Mutating a minibinder against a PilZ domain-containing protein

The target was a PilZ domain-containing protein from Nitrospirota.

Target sequence: MEKRHAKRIKSDLQCELVSRSLRYTGSIENIGEDGLSMTIPPTKTRVNIPVGMTFIVKFKGRSGDTHELQCRIVRPHKILPGKPVSDVGMEIIKRPPEYLEFLKTLKK

Starting binder: PSPELLARAERMYEEHDRLWRDYQRAEKSGNPGEYVRAKRRFDAFYDEYESVVARIQELERRSQ

Co-folded model of the target and the binder:
Amino acid sequence: MEKRHAKRIKSDLQCELVSRSLRYTGSIENIGEDGLSMTIPPTKTRVNIPVGMTFIVKFKGRSGDTHELQCRIVRPHKILPGKPVSDVGMEIIKRPPEYLEFLKTLKK
Amino acid sequence: PSPELLARAERMYEEHDRLWRDYQRAEKSGNPGEYVRAKRRFDAFYDEYESVVARIQELERRSQ
Repeated sequence: MEKRHAKRIKSDLQCELVSRSLRYTGSIENIGEDGLSMTIPPTKTRVNIPVGMTFIVKFKGRSGDTHELQCRIVRPHKILPGKPVSDVGMEIIKRPPEYLEFLKTLKK
Repeated sequence: PSPELLARAERMYEEHDRLWRDYQRAEKSGNPGEYVRAKRRFDAFYDEYESVVARIQELERRSQ
């Protein structure tokens, strides 16, 4: 049935993932109205990402406009030095109005 | 960073999953008292975890 909110658009958006004490760079692999998934490339950090942890996800749209989403980790991720972390899933907690317009620009 | 600090972060990571589940359950329960208590525990644990991680990150930065 086509009543779902969580449609995802494949993407390759470079982003920053920022909390009070953690900062990662990465690539948003898919993005939608309610969530996103990203990959964090290899890093030297030795601390894991607990479920429920909140981050600001910052990325630029095609026009150079900066977007900031408040997101929450939906499953735990272990961080191993020198290894990427794939399938970092996030729930979008707050969506600025301009975000929904941005999503429309990604649909064809 | 010291072995003790890394071990503390690991223990908190293991404990945090339970606190997260308790918070989600309380949020869905519709019980305001249960929600407030679970959220308070989760927020306190989260704040402590961020402080421990900040210490680890500082020590790792200095070792580079």

All structures and changes in binding described here were predicted by computer, not measured in the laboratory.

Round 1. The binder mutation I56L lowered predicted affinity relative to the starting design, which remained the incumbent. Isoleucine had rested against target V47, whereas leucine only grazed V47 and T45, and binder Y13 lost several contacts. Isoleucine's branching probably fitted better here.

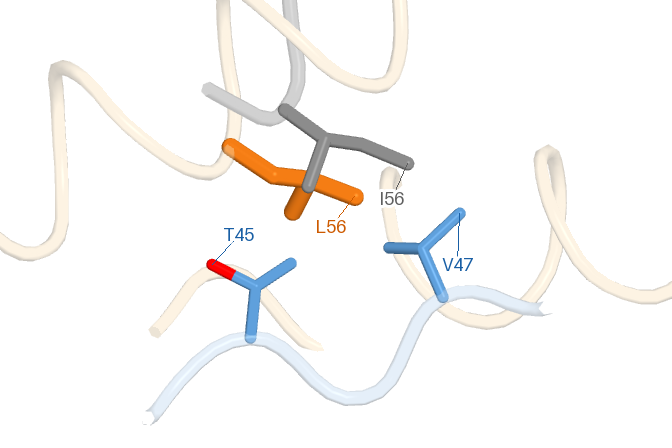
Binder mutation I56L near target T45 and V47, with the old side chain gray, the new one orange and target residues blue. Dashes in these pictures mark polar contacts in a single prediction; some don't hold up in repeat predictions, and the text doesn't count them.

Round 2. Together, F42H, E50R and A54I underperformed badly in silico. Binder F42 had covered target G52, E50 had hydrogen-bonded to target S19 and S21, and A54 had brushed S21. The variant could not be placed reliably, although an arginine near target R20 might have been repelled.

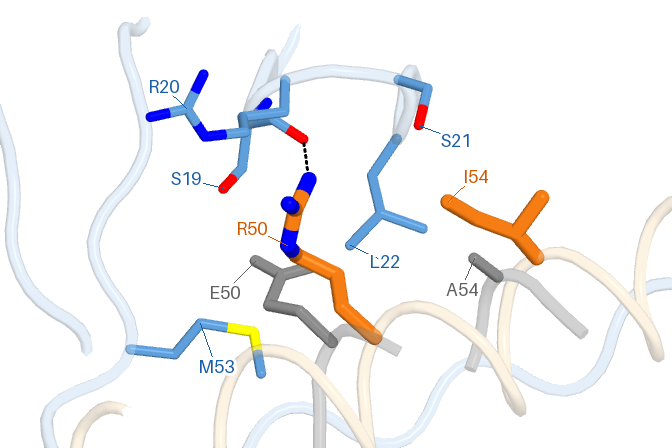
E50R and A54I with target S19, R20, S21, L22 and M53.

Round 3. With Y23R, computed binding went up, and the variant became the incumbent. The tyrosine had made no lasting contact. The arginine lay near the like-charged target R72, and binder E50 lost its hydrogen bond to target S19, so the contacts did not explain the gain.

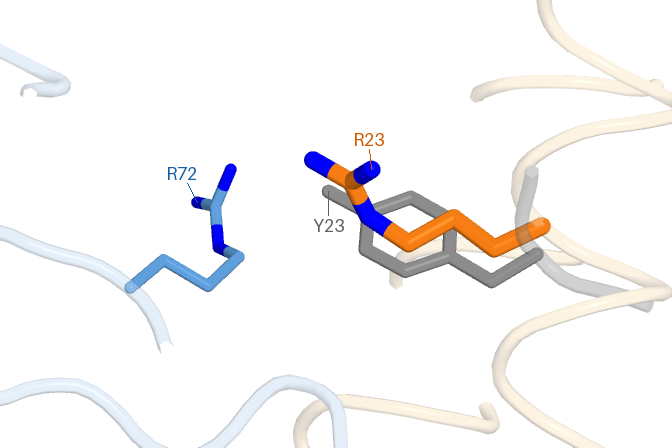
Y23R with target R72.

Round 4. W20D was predicted to diminish binding sharply. Tryptophan had spread across target V51, G52 and R72, while aspartate reached only V51. A small, charged side chain was apparently a poor substitute for the broad ring over this patch.

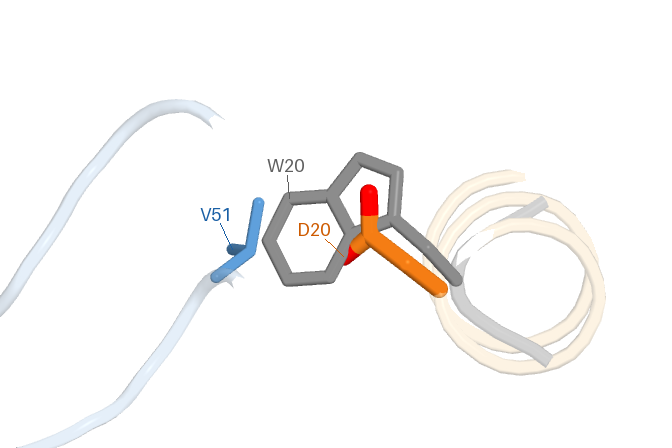
W20D with target V51, the old binder laid onto the new pose.

Round 5. Predicted affinity was far lower with E10R, Y46W and E50G, and the binder shifted position. R10 lost the glutamate's hydrogen bond to target N48. W46 touched target S19, L22, M53 and F55 but gave up the tyrosine's hydrogen bonds to T54. G50 lost the bonds to target S21 and, being flexible, may also have weakened the helix.

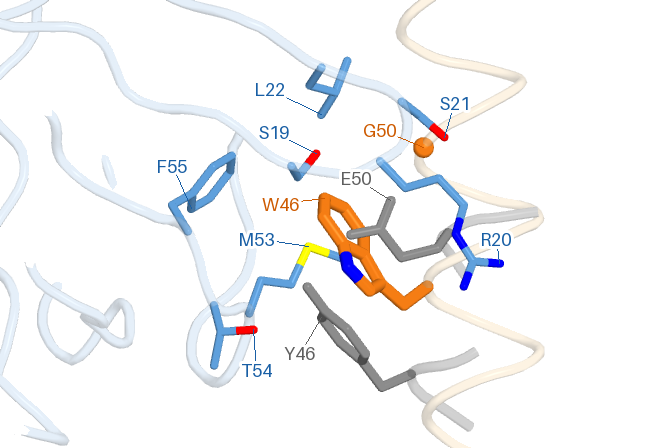
Y46W and E50G with target S19 to L22 and M53 to F55.

Round 6. L6Q with Y46E left computed binding about level, and the incumbent stayed. Binder position 6 still only skimmed target R46, and now V47 too. E46 kept contact with target M53 without bonding to T54, while binder E50 regained its bond to target S19. An aromatic ring at position 46 seemed dispensable.

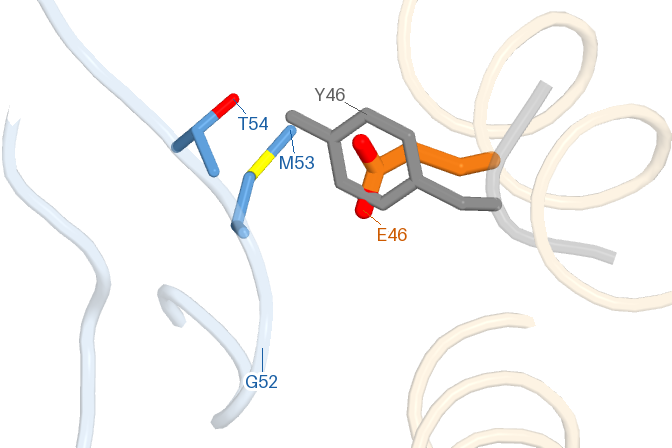
Y46E with target G52, M53 and T54.

Round 7. F42Y, Y49F and V53Q made little difference to predicted affinity and were not kept. The new Y42 hydroxyl bonded to the backbone of target G52. F49 lost a bond to the target N48 backbone but touched M53 as well as P50. Q53 retained target L22 while losing S21 and V47. Gains and losses may have cancelled.

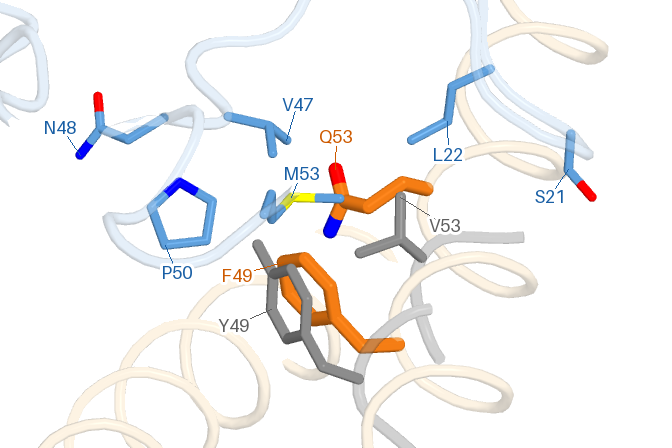
V53Q and Y49F with target S21, L22, V47, N48, P50 and M53.

Round 8. The combination of E10D, Y13D and E50L was expected to hurt binding severely, and gave no dependable model of the complex. Binder E10 had bonded to target N48, Y13 had lain against target N48, I49, P50, P76 and K78, and E50 had bonded to target S21. Disturbing all three sites at once may have been too much.

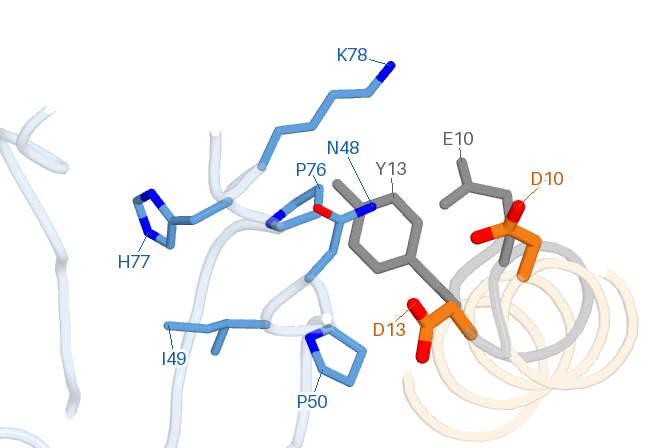
Y13D and E10D, laid onto the earlier design's pose, with target N48 to P50 and P76 to K78.

Round 9. Computed binding fell steeply with R23K and I56L, and the binder's placement became uncertain. Lysine preserved the positive charge that had sat near target R72, while leucine replaced the isoleucine touching target V47. I56L had already been unfavorable in round 1, but its share of this larger loss was unknown.

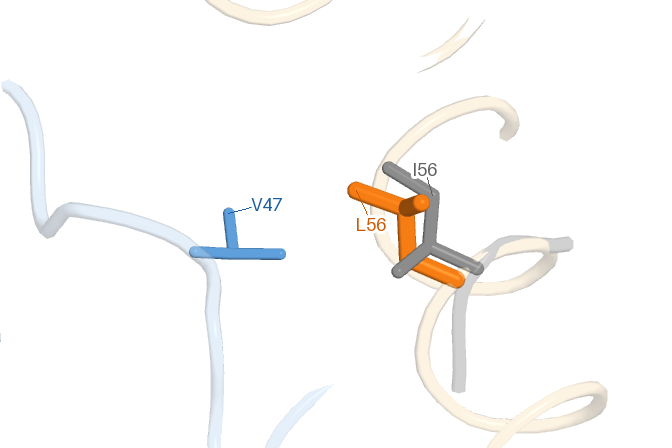
I56L, laid onto the earlier design's pose, with target V47.

Round 10. The variant carrying H16F and Y46F underperformed the incumbent in silico. The phenylalanines kept contact with target P50 and M53, respectively, but their side chains could not reproduce the hydrogen bonds from binder H16 to the target V51 backbone and from binder Y46 to target T54. Losing these polar groups may have been the cost.

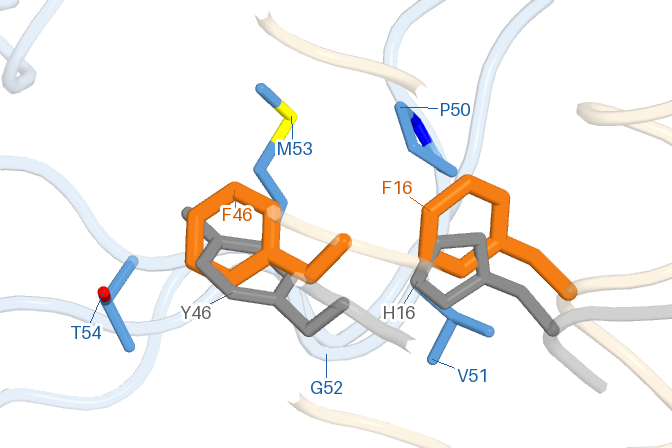
Y46F and H16F with target P50 to T54.

Round 11. P1A, Y49K and Q57M lowered predicted affinity. The binder adopted a different pose, and position 1 lost its faint contact with target R46. Position 49 left target N48 and P50 for a salt bridge with D87, and position 57 left target L22 for R75 and I79. The new contacts apparently did not compensate for the old.

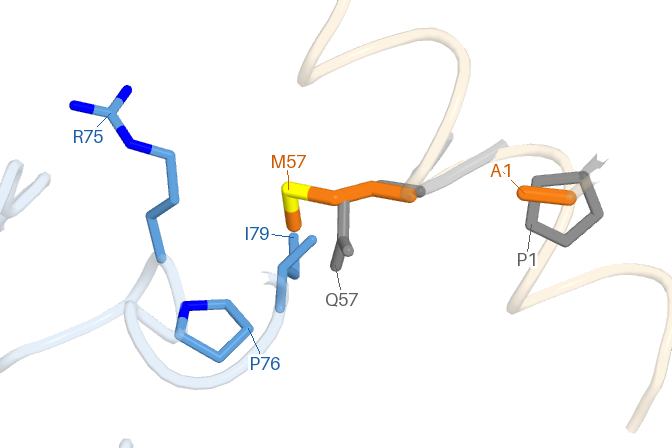
Q57M and P1A with target R75, P76 and I79, the old binder laid onto the new pose.

Round 12. Y49F, Q57R and Q64N were predicted to diminish binding greatly, leaving no trustworthy pose. Binder Y49 had bonded to the target N48 backbone and Q57 had touched target L22, while Q64 had no stable partner. Since Y49F had been tolerated in round 7, an arginine near this basic stretch of the target was a plausible, unproven cause.

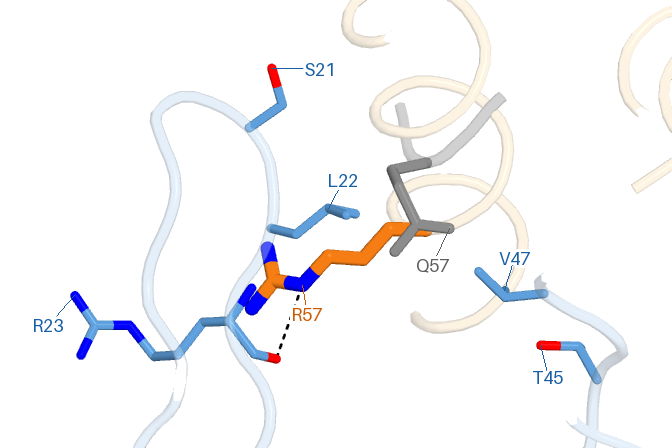
Q57R with target S21, L22, R23, T45 and V47.

Round 13. With L6V, Y49F and E50R, computed binding dropped heavily, and the complex could not be modelled with confidence. Binder L6 had only brushed target R46, whereas Y49 and E50 had hydrogen-bonded to target N48 and S21. This second large loss involving E50R was consistent with repulsion from target R20, though neither round isolated it.

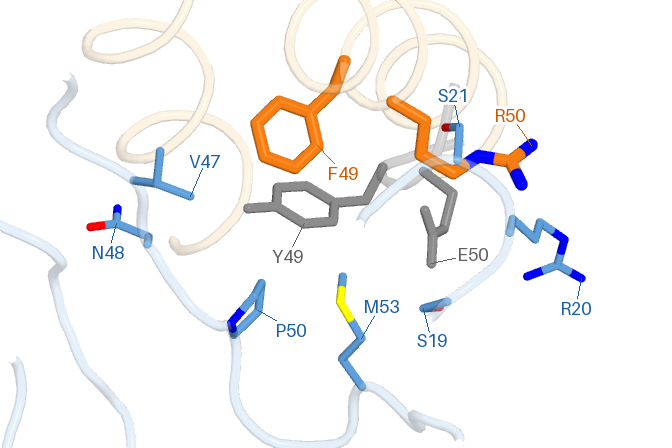
E50R and Y49F with target S19 to S21, V47, N48, P50 and M53.

Round 14. Y46E with E50T outperformed the incumbent in silico and replaced it. E46 kept the contact with target M53 and the bond to the T54 backbone. T50 exchanged the glutamate's bonds to target S21 for contacts with S19, L22 and M53, and binder H16 and Y49 also reached M53. The compact threonine may have allowed a closer fit, although it was never tested alone.

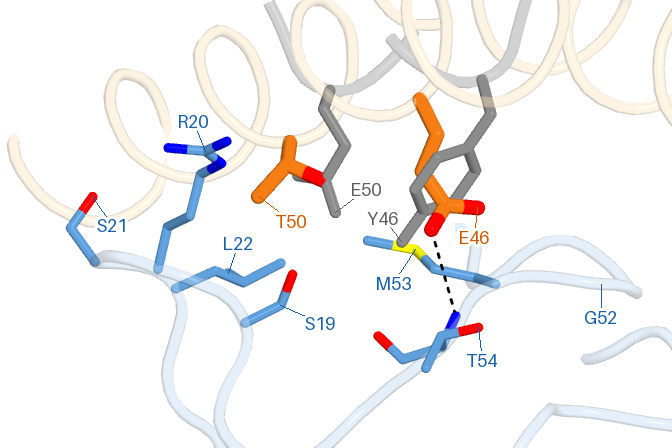
E50T and Y46E with target S19 to L22 and G52 to T54.

Round 15. D47P was expected to hurt binding greatly. The aspartate had formed a salt bridge with target R20, which proline scarcely reached. Proline also lacks the backbone NH that a helix needs, so both lost charge and distortion of the binder's second helix could have contributed.

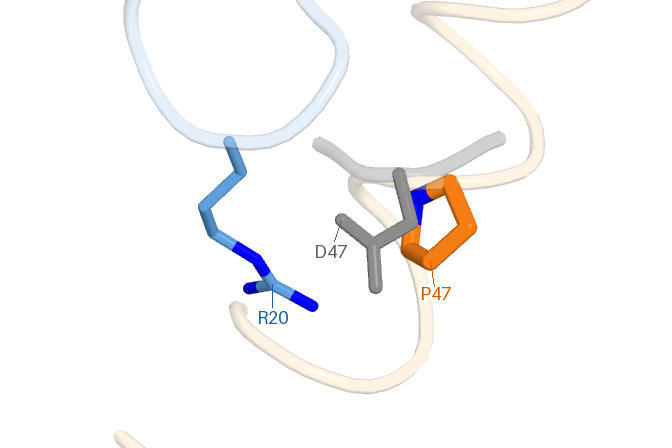
D47P with target R20, the old binder laid onto the new pose.

Round 16. Y13E, S51D and V53L were predicted to boost binding, and all three entered the incumbent. E13 kept only target P50, losing N48 and I49. D51 formed a salt bridge with target R20 where serine had made no regular contact, and L53 kept target L22 while trading V47 for N48. A second carboxylate at R20 was a plausible benefit, but the mutations were not separated.

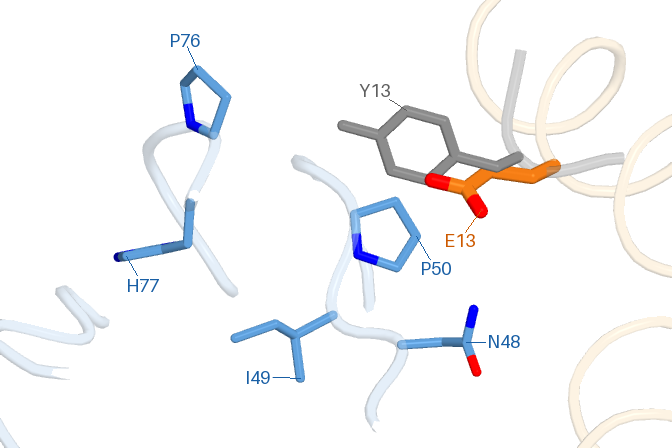
Y13E with target N48, I49, P50, P76 and H77.

Round 17. Predicted affinity was much lower with D22A, A44E and T50I, so the incumbent stayed. Binder positions 22 and 44 had no persistent target contact before or after. I50 kept the threonine's contacts with target S19, R20 and L22 and added M53, while binder D51, L53 and Q57 each lost a contact. Its extra bulk may have displaced these neighbors, but the contacts did not readily explain so large a loss.

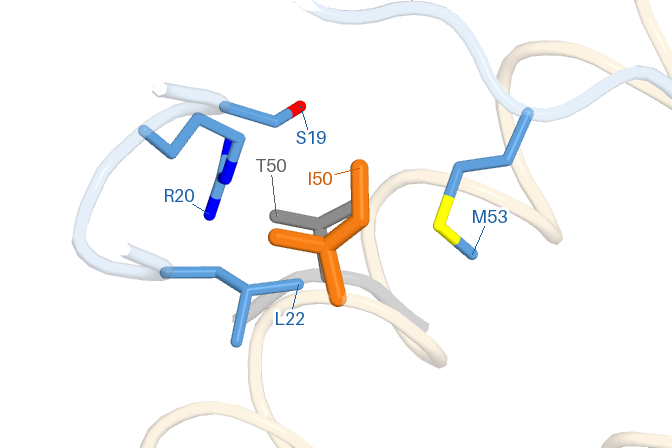
T50I with target S19, R20, L22 and M53.

The best design came from round 16 and carried Y13E, Y23R, Y46E, E50T, S51D and V53L. Its interface was modelled with confidence, and it far outperformed the starting design in silico.

Final binder: PSPELLARAERMEEEHDRLWRDRQRAEKSGNPGEYVRAKRRFDAFEDEYTDVLARIQELERRSQ

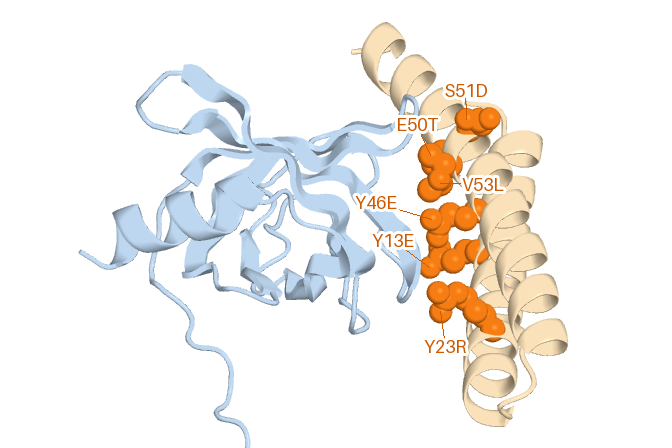
The final complex, with the target pale blue, the binder pale orange and side chains that differ from the start as orange spheres.

The predictions favored a binder that covered two stretches of the target. Along target P50 to T54, they favored a broad aromatic side chain at binder position 20, supported by H16, F42 and Y49, with a polar E46 reaching the T54 backbone. Along target S19 to L22, they favored acidic residues at binder positions 47 and 51 to pair with target R20, a compact threonine at 50 and a hydrophobic leucine at 53, although the last three choices arose only in combinations. Binder E60 added a salt bridge to target R46, and arginine was preferred to tyrosine at binder position 23 for reasons that stayed unclear.

Single mutations argued against aspartate at binder position 20, proline at 47 and leucine at 56. With less certainty, the predictions also disfavored arginine, glycine or larger aliphatic side chains at position 50, and the simultaneous removal of the polar groups at 16 and 46.